Biochemist: The target is UPF0223 protein OEV98_01570, from Bacillales: MEYSYPISFDWSTDEIINVVQFFEAIEKVYGNGITKKELMEKYRLFKQVVPSIGEEKSIFREFEQVSGYASYKAVKMMKETDDDQAKIKLS

The starting minibinder is: MSEEERIQRIIAKFTPRAQKFLLEVLSTKKAMEEVGASPEEIEKRAREILEKYRKLFSPGYKEELAKEASQ

The predicted pose of the binder on its target:
């Protein structure tokens, strides 16, 4: 399945990379899973690019529309998980 | 190491689909900035790239296929 990642040309190269890297991590959550440690690190870098909760919700909605993956569910599960090495996986 | 080499090493760690997307987006952004394209022109090209990937998976297309299969 081909779809775009939600990015802005207003962002620097590194900012675009960090956002795409985060959504790749979300793809892994809906695939074979990813550790909390890995997902949290990528979410932290994403939040440096998109610190506003409103913008985050908008971008998560956009990605879900094109991919079917609910980023907010992945982040919620991650935050509710205590073990950094635990796999975060959804279906 | 040049900035371009650094970026290419980072991109190489992504999936093939993400690599293709990133290379297209970043090379387009750089080329347009180098020739002094307006922010409006850059945004238009960005939308064209993003739309290129969305057409294959529009909800209407999938719904039409389901109707044809059931009819």
């Amino acid at each position: 399945m081909e779809y775009s990642y939600p990015i802005s040309f207003d962002w620097s190269t590194d900012e675009i990379i960090n956002v795409v890297q985060f959504f790749e991590a979300i793809e892994k959550v809906y695939g074979n899973g990813i550790t909390k440690k890995e997902l949290m690190e990528k979410y932290r870098l994403f939040k440096q690019v998109v610190p506003s909760i409103g913008e985050e919700k908008s971008i998560f909605r956009e990605f879900e529309q094109v991919s079917g993956y609910a980023s907010y569910k992945a982040v919620k599960m991650m935050k509710e998980t205590d073990d950094d090495q635990a796999k975060i996986k959804l279906s | 190491m040049s900035e371009e080499e650094r970026i290419q090493r980072i991109i190489a760690k992504f999936t093939p689909r993400a690599q293709k997307f990133l290379l297209e987006v970043l090379s387009t952004k750089k080329a347009m900035e180098e020739v002094g394209a307006s922010p409006e022109e850059i945004e238009k090209r960005a939308r064209e790239i993003l739309e290129k990937y969305r057409k294959l998976f529009s909800p209407g297309y999938k719904e039409e296929l389901a109707k044809e299969a059931s009819q």

Structural biologist: All structures and binding changes here are computed predictions, not laboratory measurements.

Biochemist: Is the binder replacement F21L tolerated without loss of affinity?

Structural biologist: No, predicted affinity falls. Phe21, in the binder's second helix, lies against target Ser4, Tyr5, Ile7 and Val20. The mutant has no reliable docking position, perhaps because leucine cannot span that patch as the ring does. The start remains the working design.

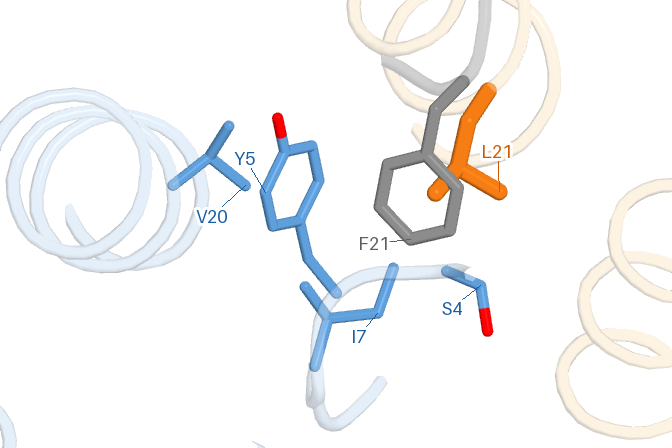
F21L beside target Ser4, Tyr5, Ile7 and Val20, with the old side chain gray, the new orange and target residues blue. Each close-up shows one of several predicted models, with close polar atoms joined by dashes; some don't hold up in repeat predictions, and the text doesn't count them.

Biochemist: Tell me whether I10L, F14S and L50F together affect binding.

Structural biologist: They don't appear to in the prediction. Loop residue Ser14 trades phenylalanine's broad packing for a hydrogen bond to target Gln21. Leu10 keeps target Ile17 and adds a backbone hydrogen bond with Gln21, while Phe50 settles against target Ser4. These gains may offset the lost ring, but none is kept.

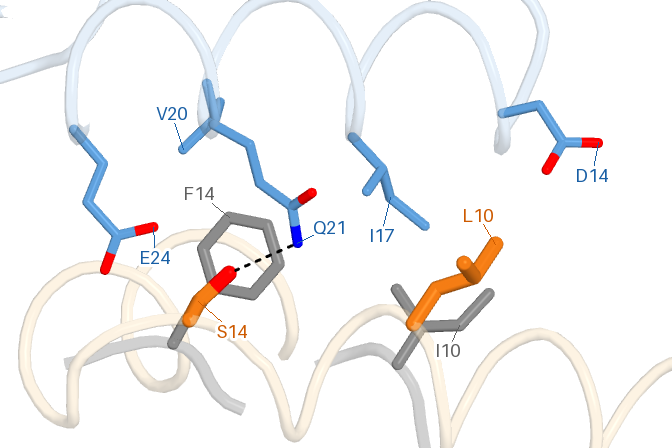
F14S and I10L near target Ile17, Val20, Gln21 and Glu24.

Biochemist: What outcome is expected for F14M?

Structural biologist: Binding likely improves. Methionine keeps the contacts with target Val20, Gln21 and Glu24 but loses Ile17, while binder Arg17 gains packing against target Tyr5. A flexible chain may let the loop settle differently, though the contacts offer no clear explanation. Met14 joins the working design.

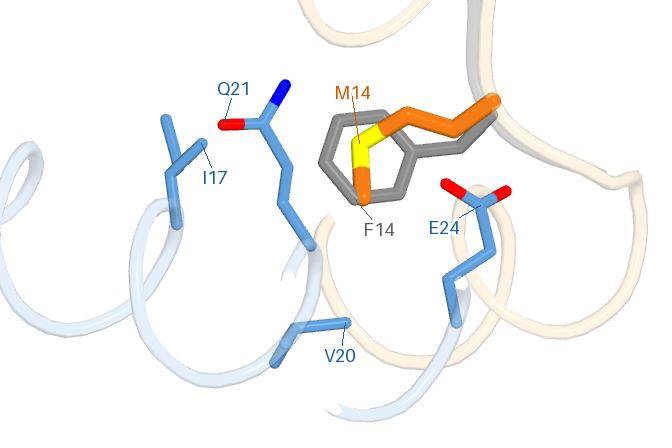
F14M beside target Ile17, Val20, Gln21 and Glu24.

Biochemist: Following V25F, how does the mutant compare with the working design?

Structural biologist: It is predicted to bind worse. Val25, in helix 2, rests on target Phe9, and phenylalanine also reaches Ile7 and Ile16. Despite the added hydrophobic contact, the ring may be too bulky here. Valine stays.

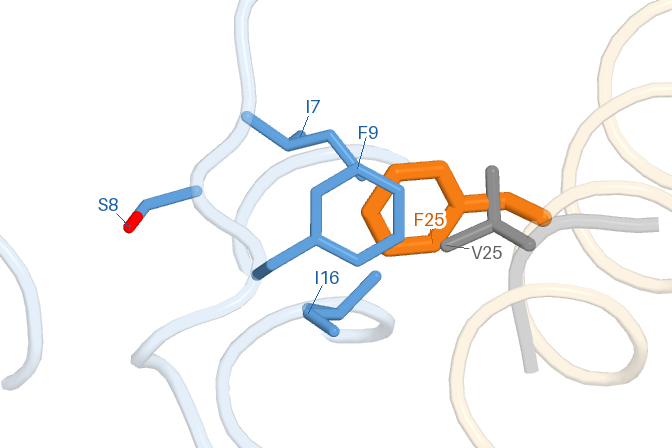
V25F beside target Ile7, Phe9 and Ile16.

Biochemist: Is R17V with F21T and L50Q enhancing, neutral or detrimental?

Structural biologist: Strongly detrimental to predicted affinity, and no dependable complex emerges. Arg17 lies along target Tyr3 and Tyr5, and Phe21 covers the adjoining patch, whereas Leu50 only grazes the target. Shortening the first two plausibly removes important packing, but their effects cannot be separated. The mutant is dropped.

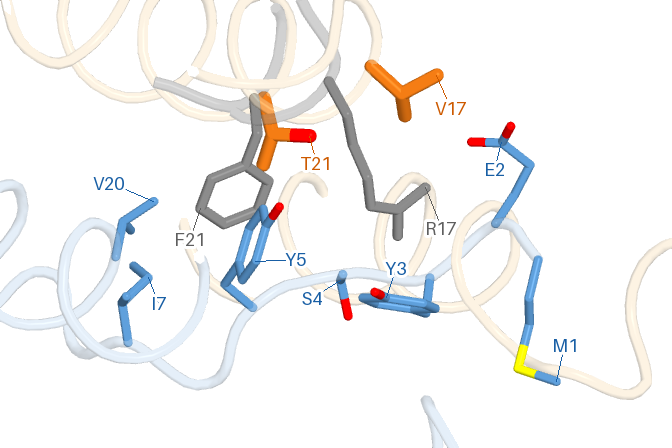
R17V and F21T, overlaid on the earlier pose, near target Tyr3, Tyr5, Ile7 and Val20.

Biochemist: True or false: M14K, K29F and F57N together would favor binding.

Structural biologist: False; they are predicted to disfavor it. Lys14 hydrogen-bonds to target Gln21 but leaves Val20. Phe29 still touches target Phe9, yet cannot make lysine's hydrogen bonds to the backbone of Phe9 and Trp11. Loop residue 57 shifts from target Glu2 to Tyr3. Any of these could contribute, and none is kept.

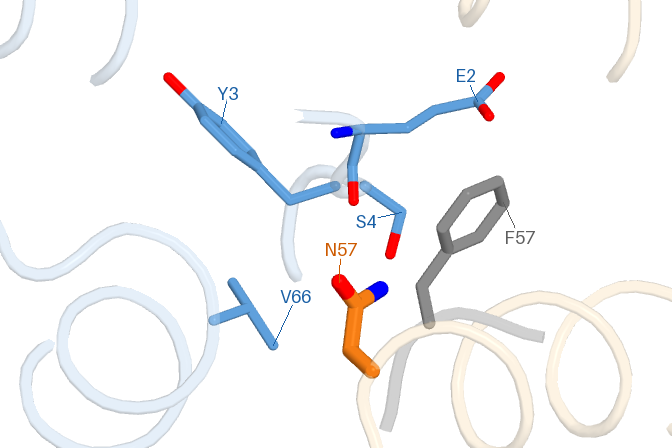
F57N near target Glu2, Tyr3 and Ser4, with the old binder overlaid on the new pose.

Biochemist: Are Q8F, L26F and T28I tolerated together?

Structural biologist: Yes, and predicted affinity even improves. In helix 2, Phe26 keeps leucine's target partners, Thr13, Ile16 and Ile17, and Ile28 stays on target Phe9. Position 8 makes no lasting contact either way, while binder Lys20 gains a salt bridge to target Glu2. Fuller hydrophobic coverage may help, though no single replacement can be credited. All three carry forward.

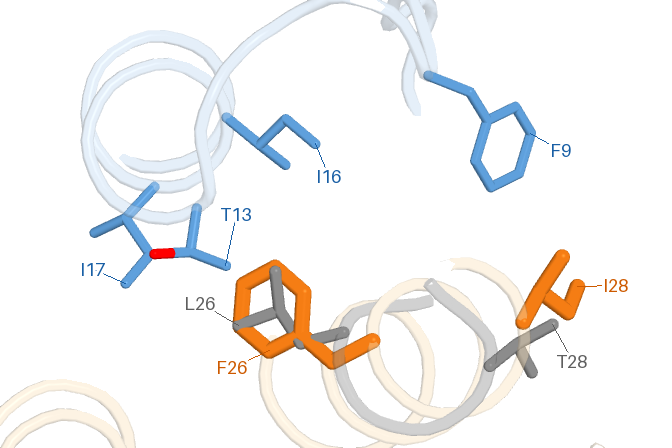
L26F and T28I beside target Phe9, Thr13, Ile16 and Ile17.

Biochemist: Do L22I, I28N and K29Y affect how it binds?

Structural biologist: They seem to: modelled binding weakens sharply, leaving the binder's placement uncertain. In the working design, Leu22 touches target Val20, Ile28 touches target Phe9, and Lys29 bonds to the target backbone. Altered branching, a polar amide and loss of the lysine amine could each disturb this face. The mutant is set aside.

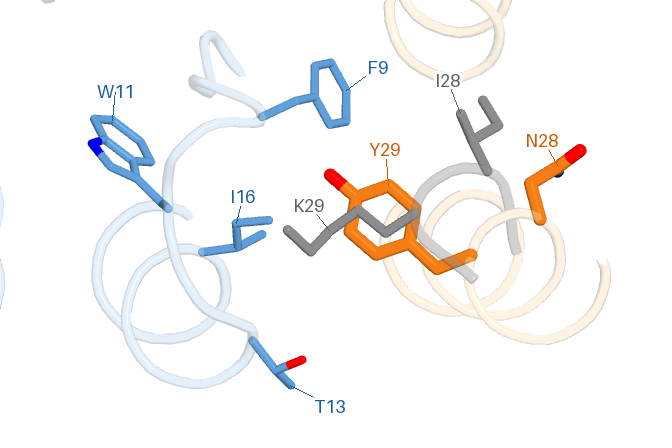
K29Y and I28N near target Phe9, Trp11, Thr13 and Ile16.

Biochemist: What is expected from M14Y, T15N and R17W?

Structural biologist: Binding is likely much impaired, with no convincing bound arrangement predicted. Met14 and Thr15 normally meet target Glu24, Thr15 through side-chain and backbone hydrogen bonds, and Arg17 pairs with target Glu27. Bulky rings and a lost positive charge may suit this acidic patch poorly. The working design stands.

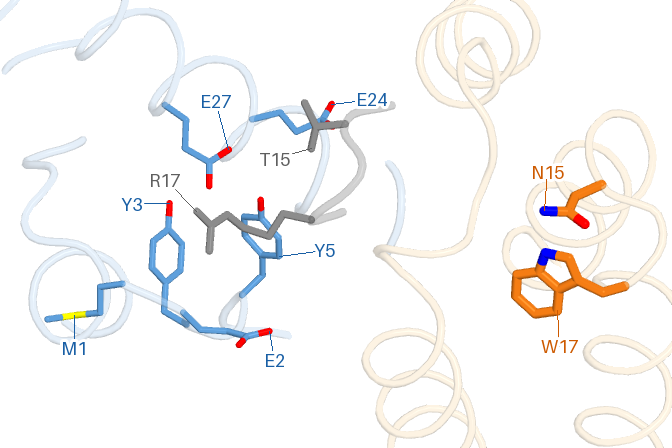
R17W and T15N, overlaid on the earlier pose, near target Tyr3, Tyr5, Glu24 and Glu27.

Biochemist: How does V25F compare when made in the present working design?

Structural biologist: It is predicted to bind far worse. Valine already touches target Ile7 and Phe9. The ring adds Ile16, but binder Lys29 loses its hydrogen bonds to the target backbone and Lys20 its salt bridge. Extra bulk may be prying the surfaces apart, so Val25 remains.

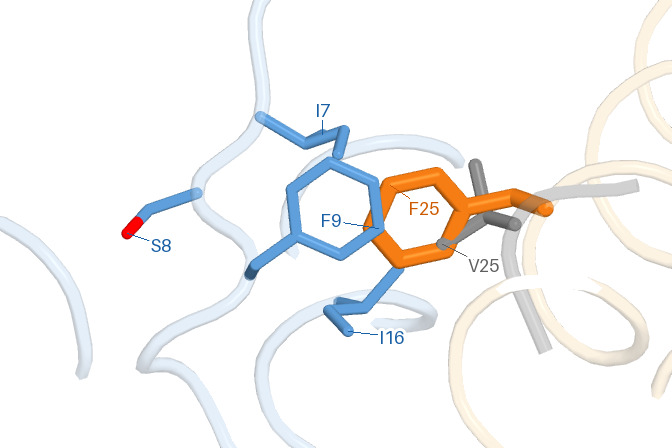
V25F near target Ile7, Ser8, Phe9 and Ile16.

Biochemist: How would you classify T15H?

Structural biologist: Neutral for predicted affinity. Histidine preserves the loop's hydrogen bonds to target Glu24 and adds others to Tyr5 and Glu27. The new bonds may only repay the cost of stripping water from polar groups. Thr15 stays.

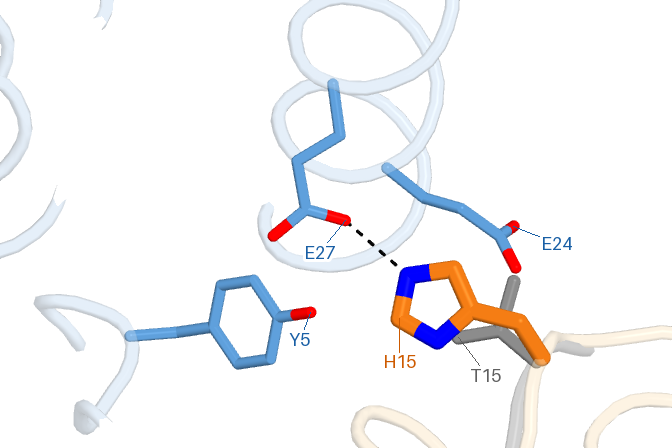
T15H beside target Tyr5, Glu24 and Glu27.

Biochemist: True or false: M14F with F26L would favor binding.

Structural biologist: False; computed binding is about the same. Phe14 regains target Ile17, while Leu26 loses target Ile16 and Ile17 and keeps Thr13. The two reversions might offset each other, and neither is adopted.

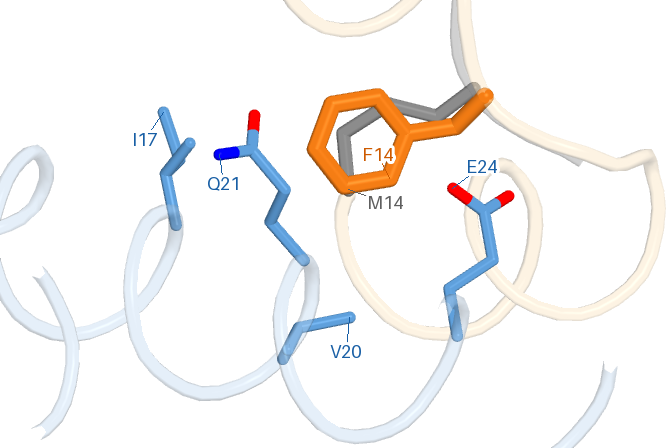
M14F beside target Ile17, Val20, Gln21 and Glu24.

Biochemist: Is M14F tolerated alongside I28T?

Structural biologist: Yes, with predicted affinity essentially unchanged. Phe14 reaches target Ile17 as binder Ile7 loses it, and threonine touches target Phe9 as isoleucine does. Methionine's earlier advantage may therefore depend on its surroundings. Met14 and Ile28 remain.

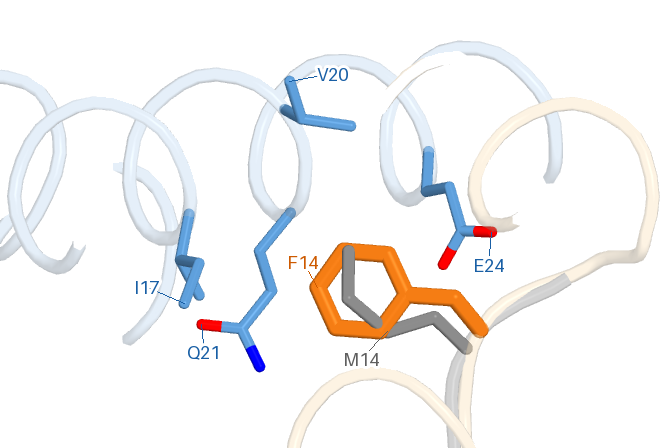
M14F among target Ile17, Val20, Gln21 and Glu24.

Biochemist: Tell me whether A18P with A37G affects binding.

Structural biologist: It seems to: predicted binding improves. Pro18, near the beginning of helix 2, keeps alanine's contact with target Glu24 and adds Tyr5. Proline often suits a helix's first turn and can lie against aromatic rings. Loop position 37 has no persistent target contact before or after, although an indirect contribution is possible. Both replacements are kept.

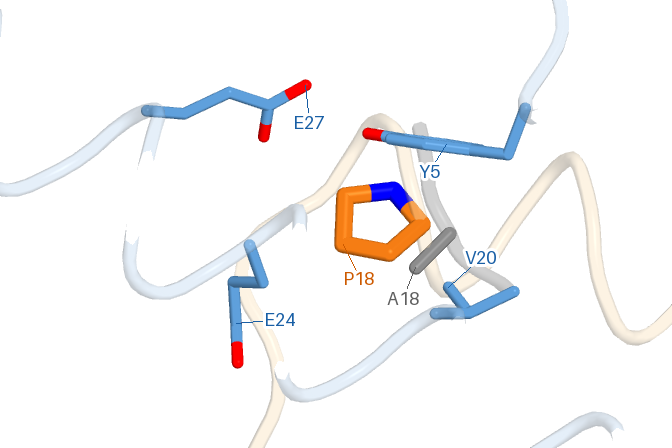
A18P beside target Tyr5, Val20, Glu24 and Glu27.

Biochemist: What is the expected outcome of M14E with F21L?

Structural biologist: Binding is likely severely impaired, and the predicted docking is unreliable. Glu14 would put negative charge where methionine meets target Val20 and Glu24, inviting repulsion. Leu21 removes the ring beside target Tyr5, a change already unfavorable alone. Neither is kept.

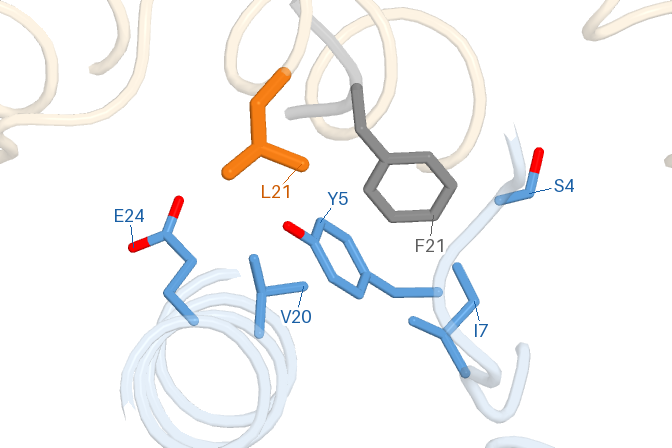
F21L near target Ser4, Tyr5, Ile7, Val20 and Glu24.

Biochemist: Following I7E, M14Q and K29L, how does the binder compare?

Structural biologist: It is predicted to bind far worse, without a well-defined position on the target. Ile7, in helix 1, normally covers target Thr13 and Ile17. Charge there, a more polar residue 14, and loss of Lys29's hydrogen-bonding amine could all contribute. The mutant is discarded.

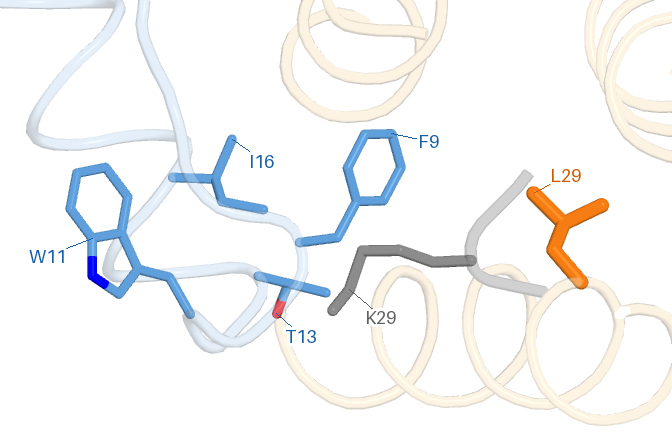
K29L, overlaid on the earlier pose, near target Phe9, Trp11, Thr13 and Ile16.

Biochemist: Which design comes out best?

Structural biologist: The one carrying Q8F, F14M, A18P, L26F, T28I and A37G, which has a confidently modelled interface and is predicted to bind far better than the start: MSEEERIFRIIAKMTPRPQKFLLEVFSIKKAMEEVGGSPEEIEKRAREILEKYRKLFSPGYKEELAKEASQ

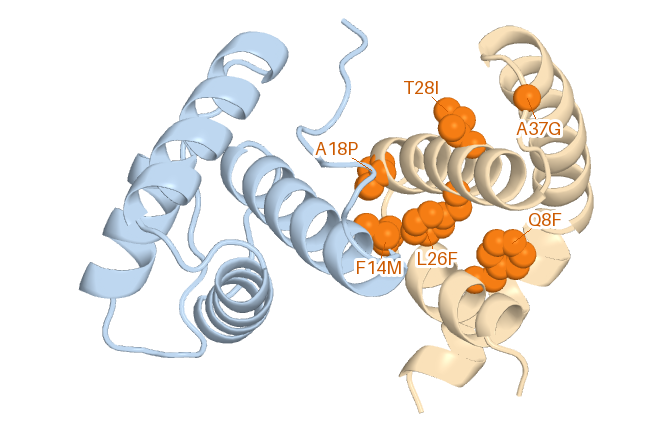
The whole final complex, target pale blue and binder pale orange, with side chains that differ from the start as orange spheres.

Biochemist: What does this target want from a binder?

Structural biologist: The predictions favor a closely fitted hydrophobic face over target Tyr5, Ile7, Phe9, Ile16, Ile17 and Val20. On the binder, that means an aromatic ring at 21 and compact valine at 25, supported by Ile7, Leu22, Phe26 and Ile28, with some latitude at 26 and 28. Methionine suits 14, though phenylalanine can serve, and proline appears welcome at 18.

Around that face, the favored design pairs binder Thr15 with target Glu24, where histidine also serves. Binder Lys29 bonds to the target backbone at Phe9 and Trp11, Arg17 lies along target Tyr3 and Tyr5, and binder Arg6 and Lys20 form salt bridges with target Asp14 and Glu2, respectively.

The clearest things to avoid are shrinking Phe21 and putting a bulky ring at 25. Replacing binder Arg17 or Lys29, or placing acids at 7 or 14, also looks unfavorable, though only combined replacements support that. Extra contacts alone do not ensure better predicted binding.